A binder for this site on the UPF0033 domain-containing protein from Microbulbifer has to reconcile several kinds of chemistry. A strand offers backbone hydrogen bonds, a neighboring helix mixes nonpolar side chains with long polar ones, and an N-terminal loop presents many small residues. Covering this surface means burying its hydrophobic parts without leaving polar groups stripped of water and short of partners. All structures and outcomes described here are computed, and none has been checked by experiment.

The target sequence is: MTNSSGPATADIPAAGLRADVTVDARRLPCPQPLLLMRRALRQQAAGTVVEVLATDSGSWRDFHSFAQLSGTQLLRAEQRQDHYCYWLRASE

The starting binder is a nanobody with the sequence: QLQLVESGGGLVQAGGSMRLSCAASRNVINYDIGWHRQAPGKQRELVAKITATSIDYADSVKGRFTISRDNTKNTVYLQMNSLKVEDTAVYYCAAYNKPLNIYYWGQGTQVTVSS

Predicted starting complex, target first:
């Protein structure tokens, strides 16, 4: 279906925020997007902006609930035409 | 974790050449490395990609741009020849860790091609 793996402009949409790291969790069922996001955040220095791409609609509740319960800063969440995009800031 | 720093951008006249460098903070031999660019008002596009097994270019730059890497210096290069005004953009280095589905981005370097 899709052409090449890895970064492509069409496959990595222009973000509303600049991100230092992008986690591509599209086509993965919940809770995988959340788990991959948590793994990525643990590996980043404080202040790093992590962008997460997901297609499972359950990710919306998962990311908002995680941010609220953990205190992790969810900078923005967007519902786009064919995926969801979340930006989180790594904390201390 | 992995940090990327681009350098080498600047102002160049059409027909000229420029070489961009992307310095990685660690060994990236197992990463897919790409150069992307974003012109004003346009979406970011892949320009060139180098993997363990392949090199790929956007049609708009084939024959003019060459991607290469020096694994002893953890650096990836983009040699840009026969530059055109339409090549004007911010150029970003990206490293893709396929097992983790993570892309790491540099801060970008401006390339401006004047007529």
């Amino acid at each position: 279906m899709t052409n090449s793996s890895g970064p492509a402009t069409a496959d990595i949409p222009a973000a509303g925020l600049r991100a230092d790291v992008t986690v591509d969790a599209r086509r993965l069922p919940c809770p995988q997007p959340l788990l991959l996001m948590r793994r990525a955040l643990r590996q980043q220095a404080a202040g790093t902006v992590v962008e997460v791409l997901a297609t499972d609609s359950g990710s919306w509740r998962d990311f908002h609930s995680f941010a609220q319960l953990s205190g992790t800063q969810l900078l923005r969440a967007e519902q786009r035409q064919d995926h969801y995009c979340y930006w989180l800031r790594a904390s201390e | 974790q992995l940090q990327l720093v681009e350098s080498g951008g600047g102002l160049v006249q059409a027909g000229g050449s420029m070489r961009l460098s992307c310095a990685a903070s660690r060994n990236v031999i197992n990463y897919d490395i790409g150069w992307h660019r974003q012109a004003p008002g346009k979406q970011r596009e892949l320009v060139a990609k180098i993997t363990a097994t392949s090199i790929d270019y956007a049609d708009s730059v084939k024959g003019r741009f060459t991607i290469s890497r020096d694994n002893t210096k953890n650096t990836v290069y983009l040699q840009m020849n026969s530059l055109k005004v339409e090549d004007t953009a911010v150029y970003y280095c990206a490293a893709y860790n396929k097992p983790l589905n993570i892309y790491y981005w540099g801060q970008g370097t401006q390339v401006t091609v004047s007529s």

Numbering is sequential along each chain and follows no antibody scheme. In the starting model, binder N101, Y103 and W105 form backbone hydrogen bonds with target D24, T22 and D20, respectively. Binder L100 and I102, in CDR3, face the target helix, while H36, L46 and K49 meet the target loop around P7. Each design is compared with its parent, the best binder up to that point.

The mutation N to V at position 101 is predicted to be tolerated. This CDR3 asparagine shares a backbone hydrogen bond with target D24, whereas valine simply rests against that residue. Nonpolar contact may compensate for the missing bond, but there is no net gain and the parent stays unchanged.

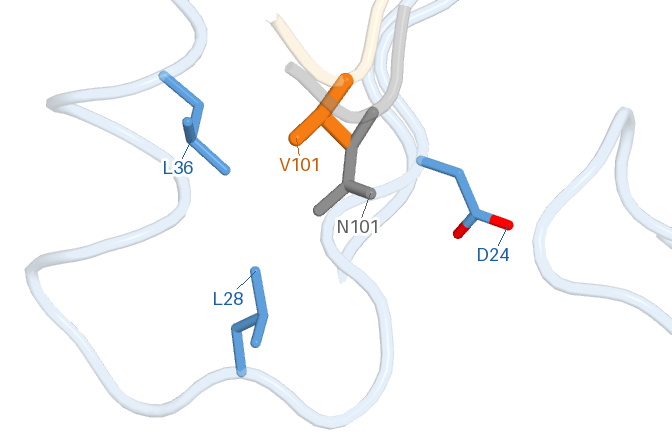
N to V at binder position 101, with the old side chain in gray, the new one in orange, and target D24, L28 and L36 in blue. In every panel, a dashed line is a polar contact in that particular model; the discussion ignores those that don't recur across predictions.

Changing Y to F at position 103, also in CDR3, is computed to be neutral. Phenylalanine keeps the tyrosine's contacts with target I12 and T22, including the backbone bond to T22, and gives up only the contact with P7. The hydroxyl group therefore seems dispensable, although the parent retains tyrosine.

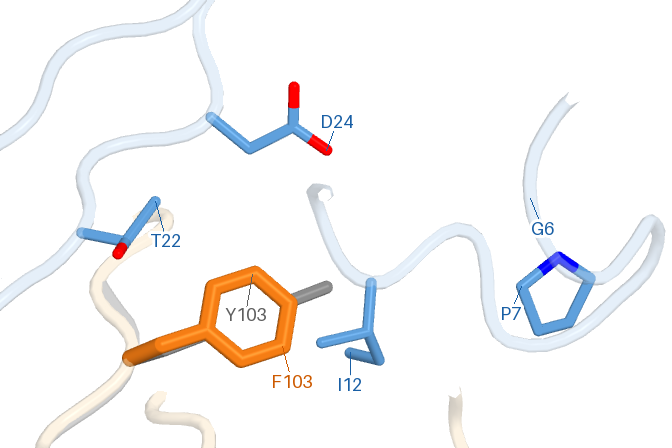
Y to F at binder position 103, with target G6, P7, I12, T22 and D24.

In CDR1, V to T at position 28 is expected to leave affinity about the same. Threonine resembles valine in shape but has a hydroxyl in place of a methyl group. Neither makes lasting contact with the target, which probably explains why the added polarity matters so little.

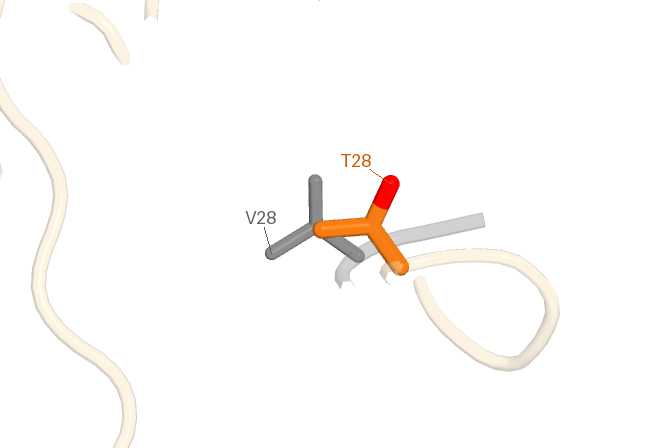
V to T at binder position 28, with no target residue near enough to be drawn.

The design with Y to H at position 103 is a poorer predicted binder. Tyrosine lies against target P7, I12 and T22, but the histidine variant cannot be placed reliably on the target, so its contacts are unknown. A smaller, more polar ring plausibly suits this largely nonpolar patch less well.

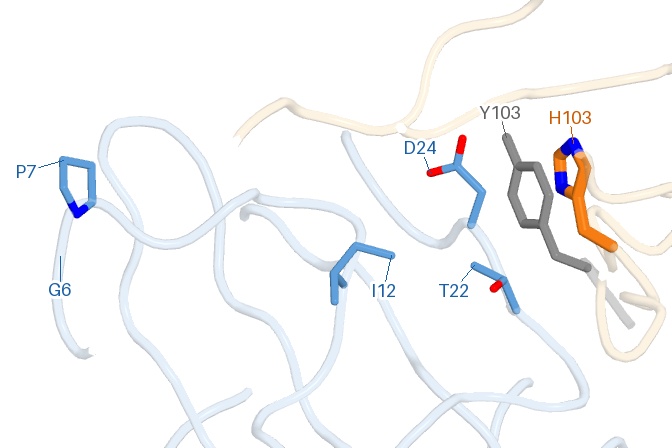
Y to H at binder position 103, alongside target G6, P7, I12, T22 and D24.

Predicted binding hardly responds to V to I at position 28. Isoleucine adds hydrophobic bulk to CDR1, yet like valine it forms no persistent contact with the target. Together with the threonine result, this suggests that the position lies outside the working interface.

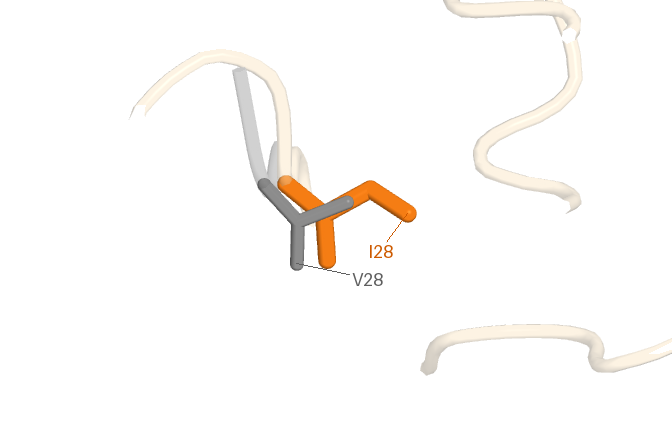
V to I at binder position 28, with no target residue in close range.

The mutation K to S at position 98 is predicted to be tolerated. Neither the long, positively charged lysine nor the small serine engages the target consistently from this part of CDR3. Elsewhere, binder W105 gains packing against target T22, but this brings no clear advantage and lysine stays.

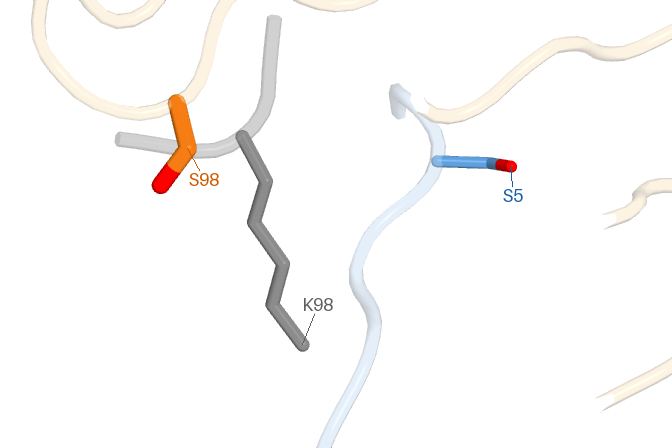
K to S at binder position 98, shown with target S5.

Introducing I to E at position 102 is expected to reduce affinity. Isoleucine touches A40 on the target helix, while the glutamate design yields no trustworthy bound arrangement. A likely cause is the cost of taking a carboxylate out of water and setting it beside an alanine methyl group, even with target R39 nearby.

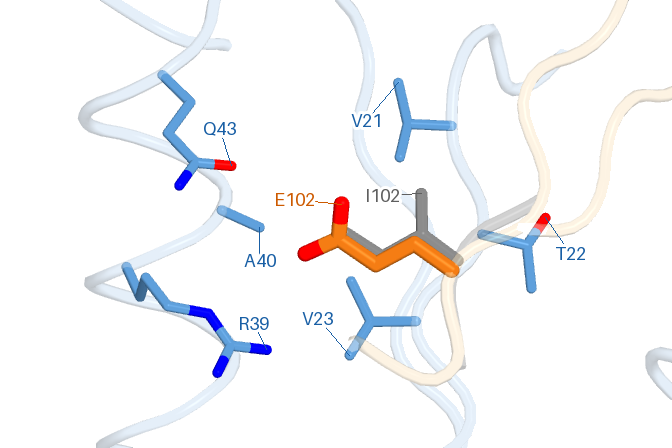
I to E at binder position 102, with target V21, V23, R39, A40 and Q43.

At the same site, I to Y at position 102 is computed to be unfavorable. The modelled complex is too uncertain to show what replaces the isoleucine contact with target A40. Tyrosine offers ample nonpolar surface, so the difficulty may be fitting a broad, rigid ring between the target's strand and helix.

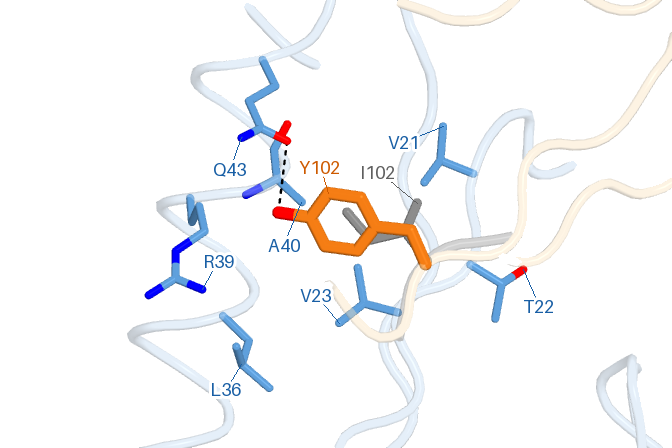
I to Y at binder position 102, among target V21, V23, L36, R39, A40 and Q43.

With Y to T at position 104, predicted binding is essentially unchanged. The CDR3 tyrosine leans on target V21, whereas the shorter threonine only grazes D20 and V21. Since most of the contact can go without an evident penalty, the ring appears to contribute little. The starting sequence remains the parent.

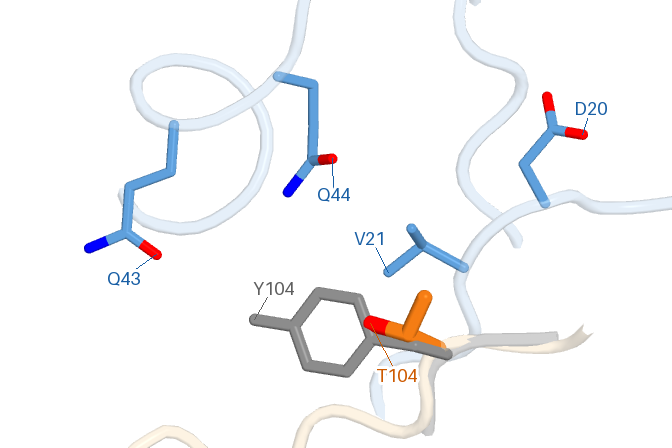
Y to T at binder position 104, with target D20, V21, Q43 and Q44.

The mutation I to M at position 102 is predicted to be advantageous. Methionine preserves the contact with target A40 and also reaches V21 and V23, bridging helix and strand, while binder N101 gains packing against target D24. An unbranched, flexible, nonpolar side chain can probably follow this groove more closely than β-branched isoleucine. This design becomes the parent.

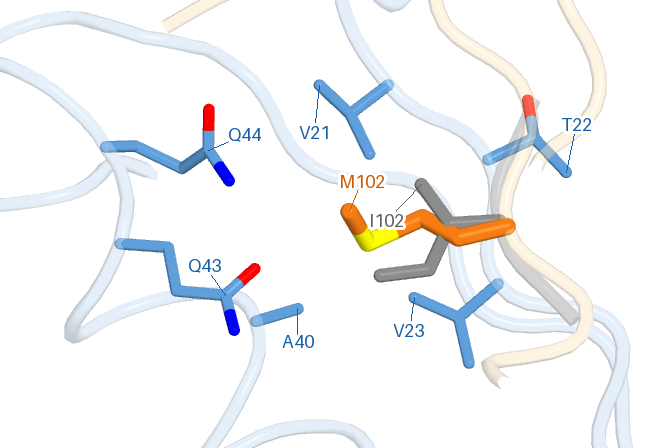
I to M at binder position 102, with target V21, T22, V23, A40, Q43 and Q44.

From this parent, M to F at position 102 is predicted to be severely damaging. Phenylalanine still touches target V21, V23 and A40, and both it and binder L100 gain contact with target Q43. However, binder N101 loses its backbone bond and its packing with target D24. The rigid ring may push the adjoining backbone away from the strand, which would fit the poor result with tyrosine. Methionine is retained.

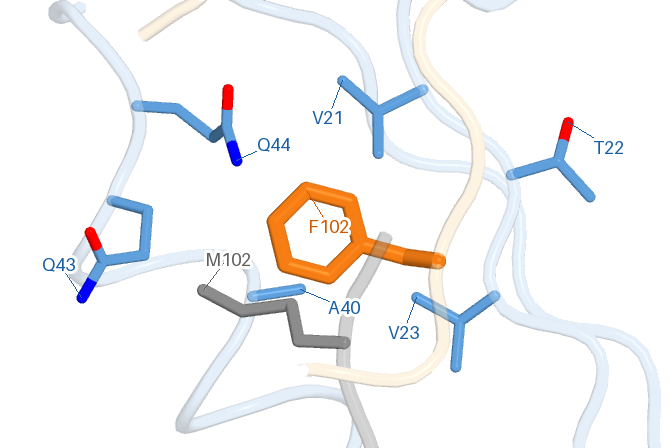
M to F at binder position 102, with target V21, T22, V23, A40, Q43 and Q44.

Making the mutation L to Y at position 100 is expected neither to help nor to hurt. Both side chains lie against target R39, whose long side chain can accommodate aliphatic or aromatic neighbors. Binder N101 no longer packs against target D24, apparently at little overall cost, and the parent keeps leucine.

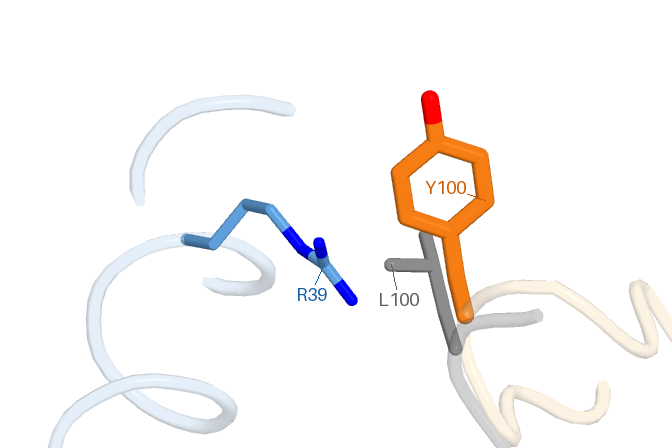
L to Y at binder position 100 beside target R39, with the old binder superimposed on the new pose.

In the M102 background, Y to H at position 103 is expected to hurt binding. The backbone bond with target T22 survives, but the tyrosine's packing against T22 gives way to a histidine contact with target A8. The main-chain bond alone is evidently insufficient, and the smaller, more polar ring again seems a poor substitute.

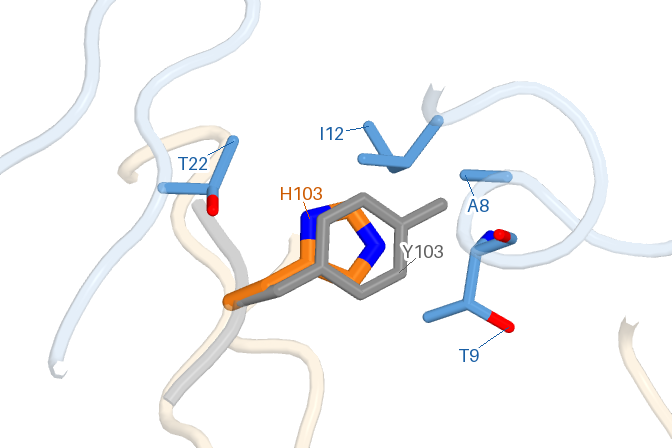
Y to H at binder position 103 near target A8, T9, I12 and T22, with the old binder overlaid on the new pose.

In CDR2, A to Y at position 58 gives a better predicted binder. Neither alanine nor tyrosine holds a stable contact with the target in this comparison, so the contacts do not explain why the much larger aromatic residue is preferred. The mutation is carried forward, and the parent now contains Y58 and M102.

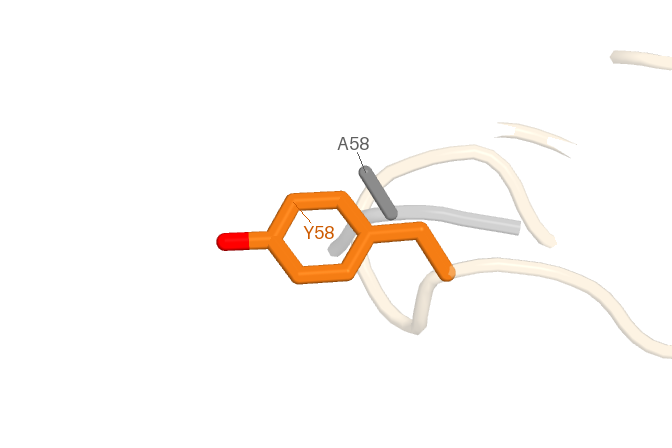
A to Y at binder position 58, with no target residue close enough to appear.

The mutation Y to L at position 103 is computed to be unfavorable. Leucine maintains the backbone bond to target T22 and picks up a contact with T9, but binder M102 loses its contact with target V23. Hydrophobicity alone thus seems inadequate. A six-membered aromatic ring, common to tyrosine and phenylalanine, may help seat this stretch of CDR3, and tyrosine stays.

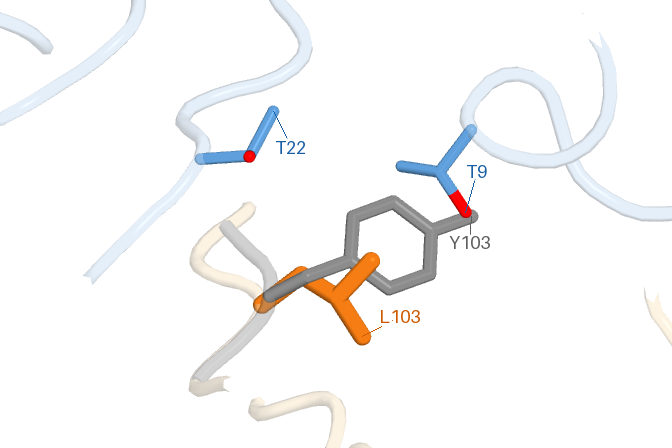
Y to L at binder position 103 near target T9 and T22, with the old binder superimposed on the new pose.

Little change in affinity is expected from Y to L at position 104. Like threonine, leucine only brushes target D20 and V21, whereas tyrosine packs against V21. Binder Q1 gains a hydrogen bond to target Q44, but the design is no better overall and the parent is kept.

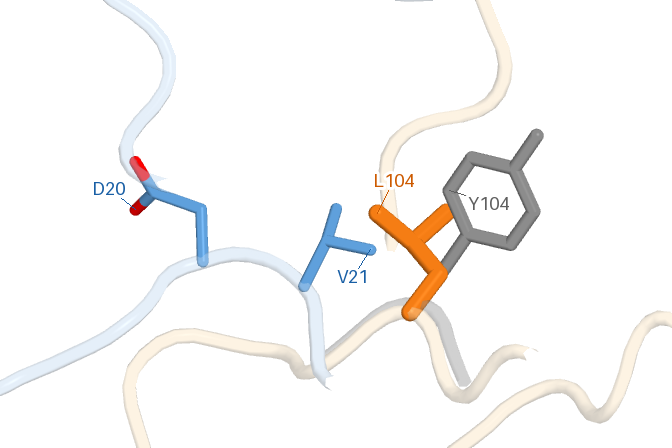
Y to L at binder position 104 near target D20 and V21, with the old binder overlaid on the new pose.

The mutation N to L at position 101 is expected to enhance affinity greatly. Leucine keeps the backbone bond with target D24, which the earlier valine did not. The new contacts arise in the framework, where binder R44 meets target A15, and binder D59 lies against target S4 and hydrogen-bonds to the backbone of S5. Leucine may favor a slightly different seating of the nanobody, although its own contacts do not account for so large a gain. The mutation is kept.

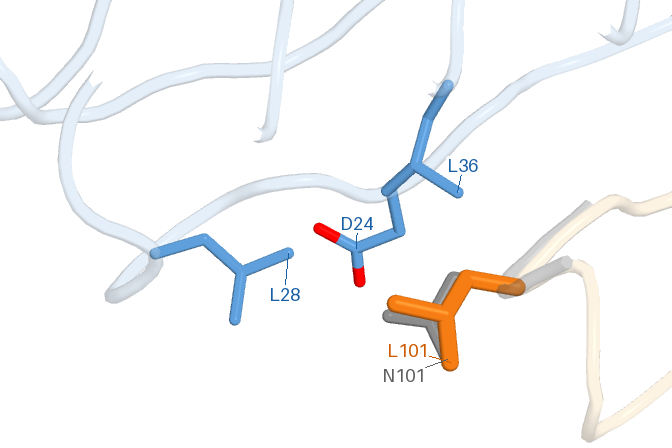
N to L at binder position 101 near target D24, L28 and L36, with the old binder superimposed on the new pose.

The best design overall combines Y58, L101 and M102, and it is a far better predicted binder than the starting nanobody.

Its sequence is: QLQLVESGGGLVQAGGSMRLSCAASRNVINYDIGWHRQAPGKQRELVAKITATSIDYYDSVKGRFTISRDNTKNTVYLQMNSLKVEDTAVYYCAAYNKPLLMYYWGQGTQVTVSS

Its interface is modelled with confidence. Binder L101, Y103 and W105 pair with the backbone of target D24, T22 and D20, and the backbone of binder G106 bonds to target R18. Along the target's N-terminal loop, binder Y58 now touches G6, D59 engages S4 and S5, L46 meets A10, and Q43 meets P13. Binder R44 bonds to the backbone of target I12 and P13 and forms a salt bridge with E51, while binder Q1 bonds to target Q44 and A45.

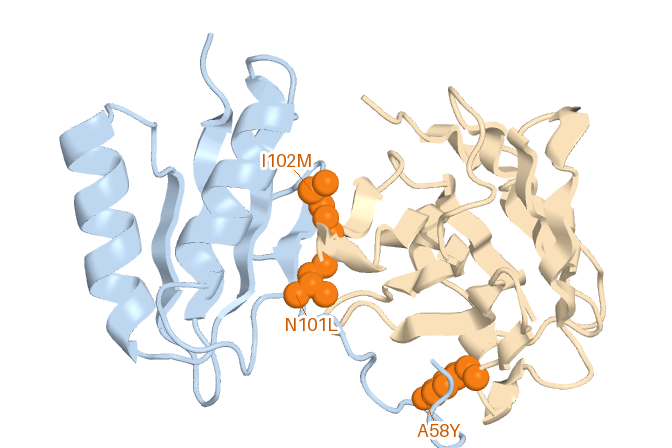
The final complex, with the target in pale blue, the binder in pale orange and the side chains that differ from the start as orange spheres.

For this target, the predictions favor a binder whose residues 101 to 105 run along the backbone of target residues 20 to 24, with its framework against the N-terminal loop. Position 102 does best with flexible, nonpolar methionine spanning target V21, V23 and A40, and position 103 with tyrosine or phenylalanine. Leucine is preferred at 101 and tyrosine at 58, for less certain reasons. Binder W105 covers target I12, V21 and T22, although no variant tests its importance, and positions 28, 98, 100 and 104 accept the substitutions tried. The predictions argue against glutamate or a bulky aromatic ring at 102, and against histidine or leucine at 103.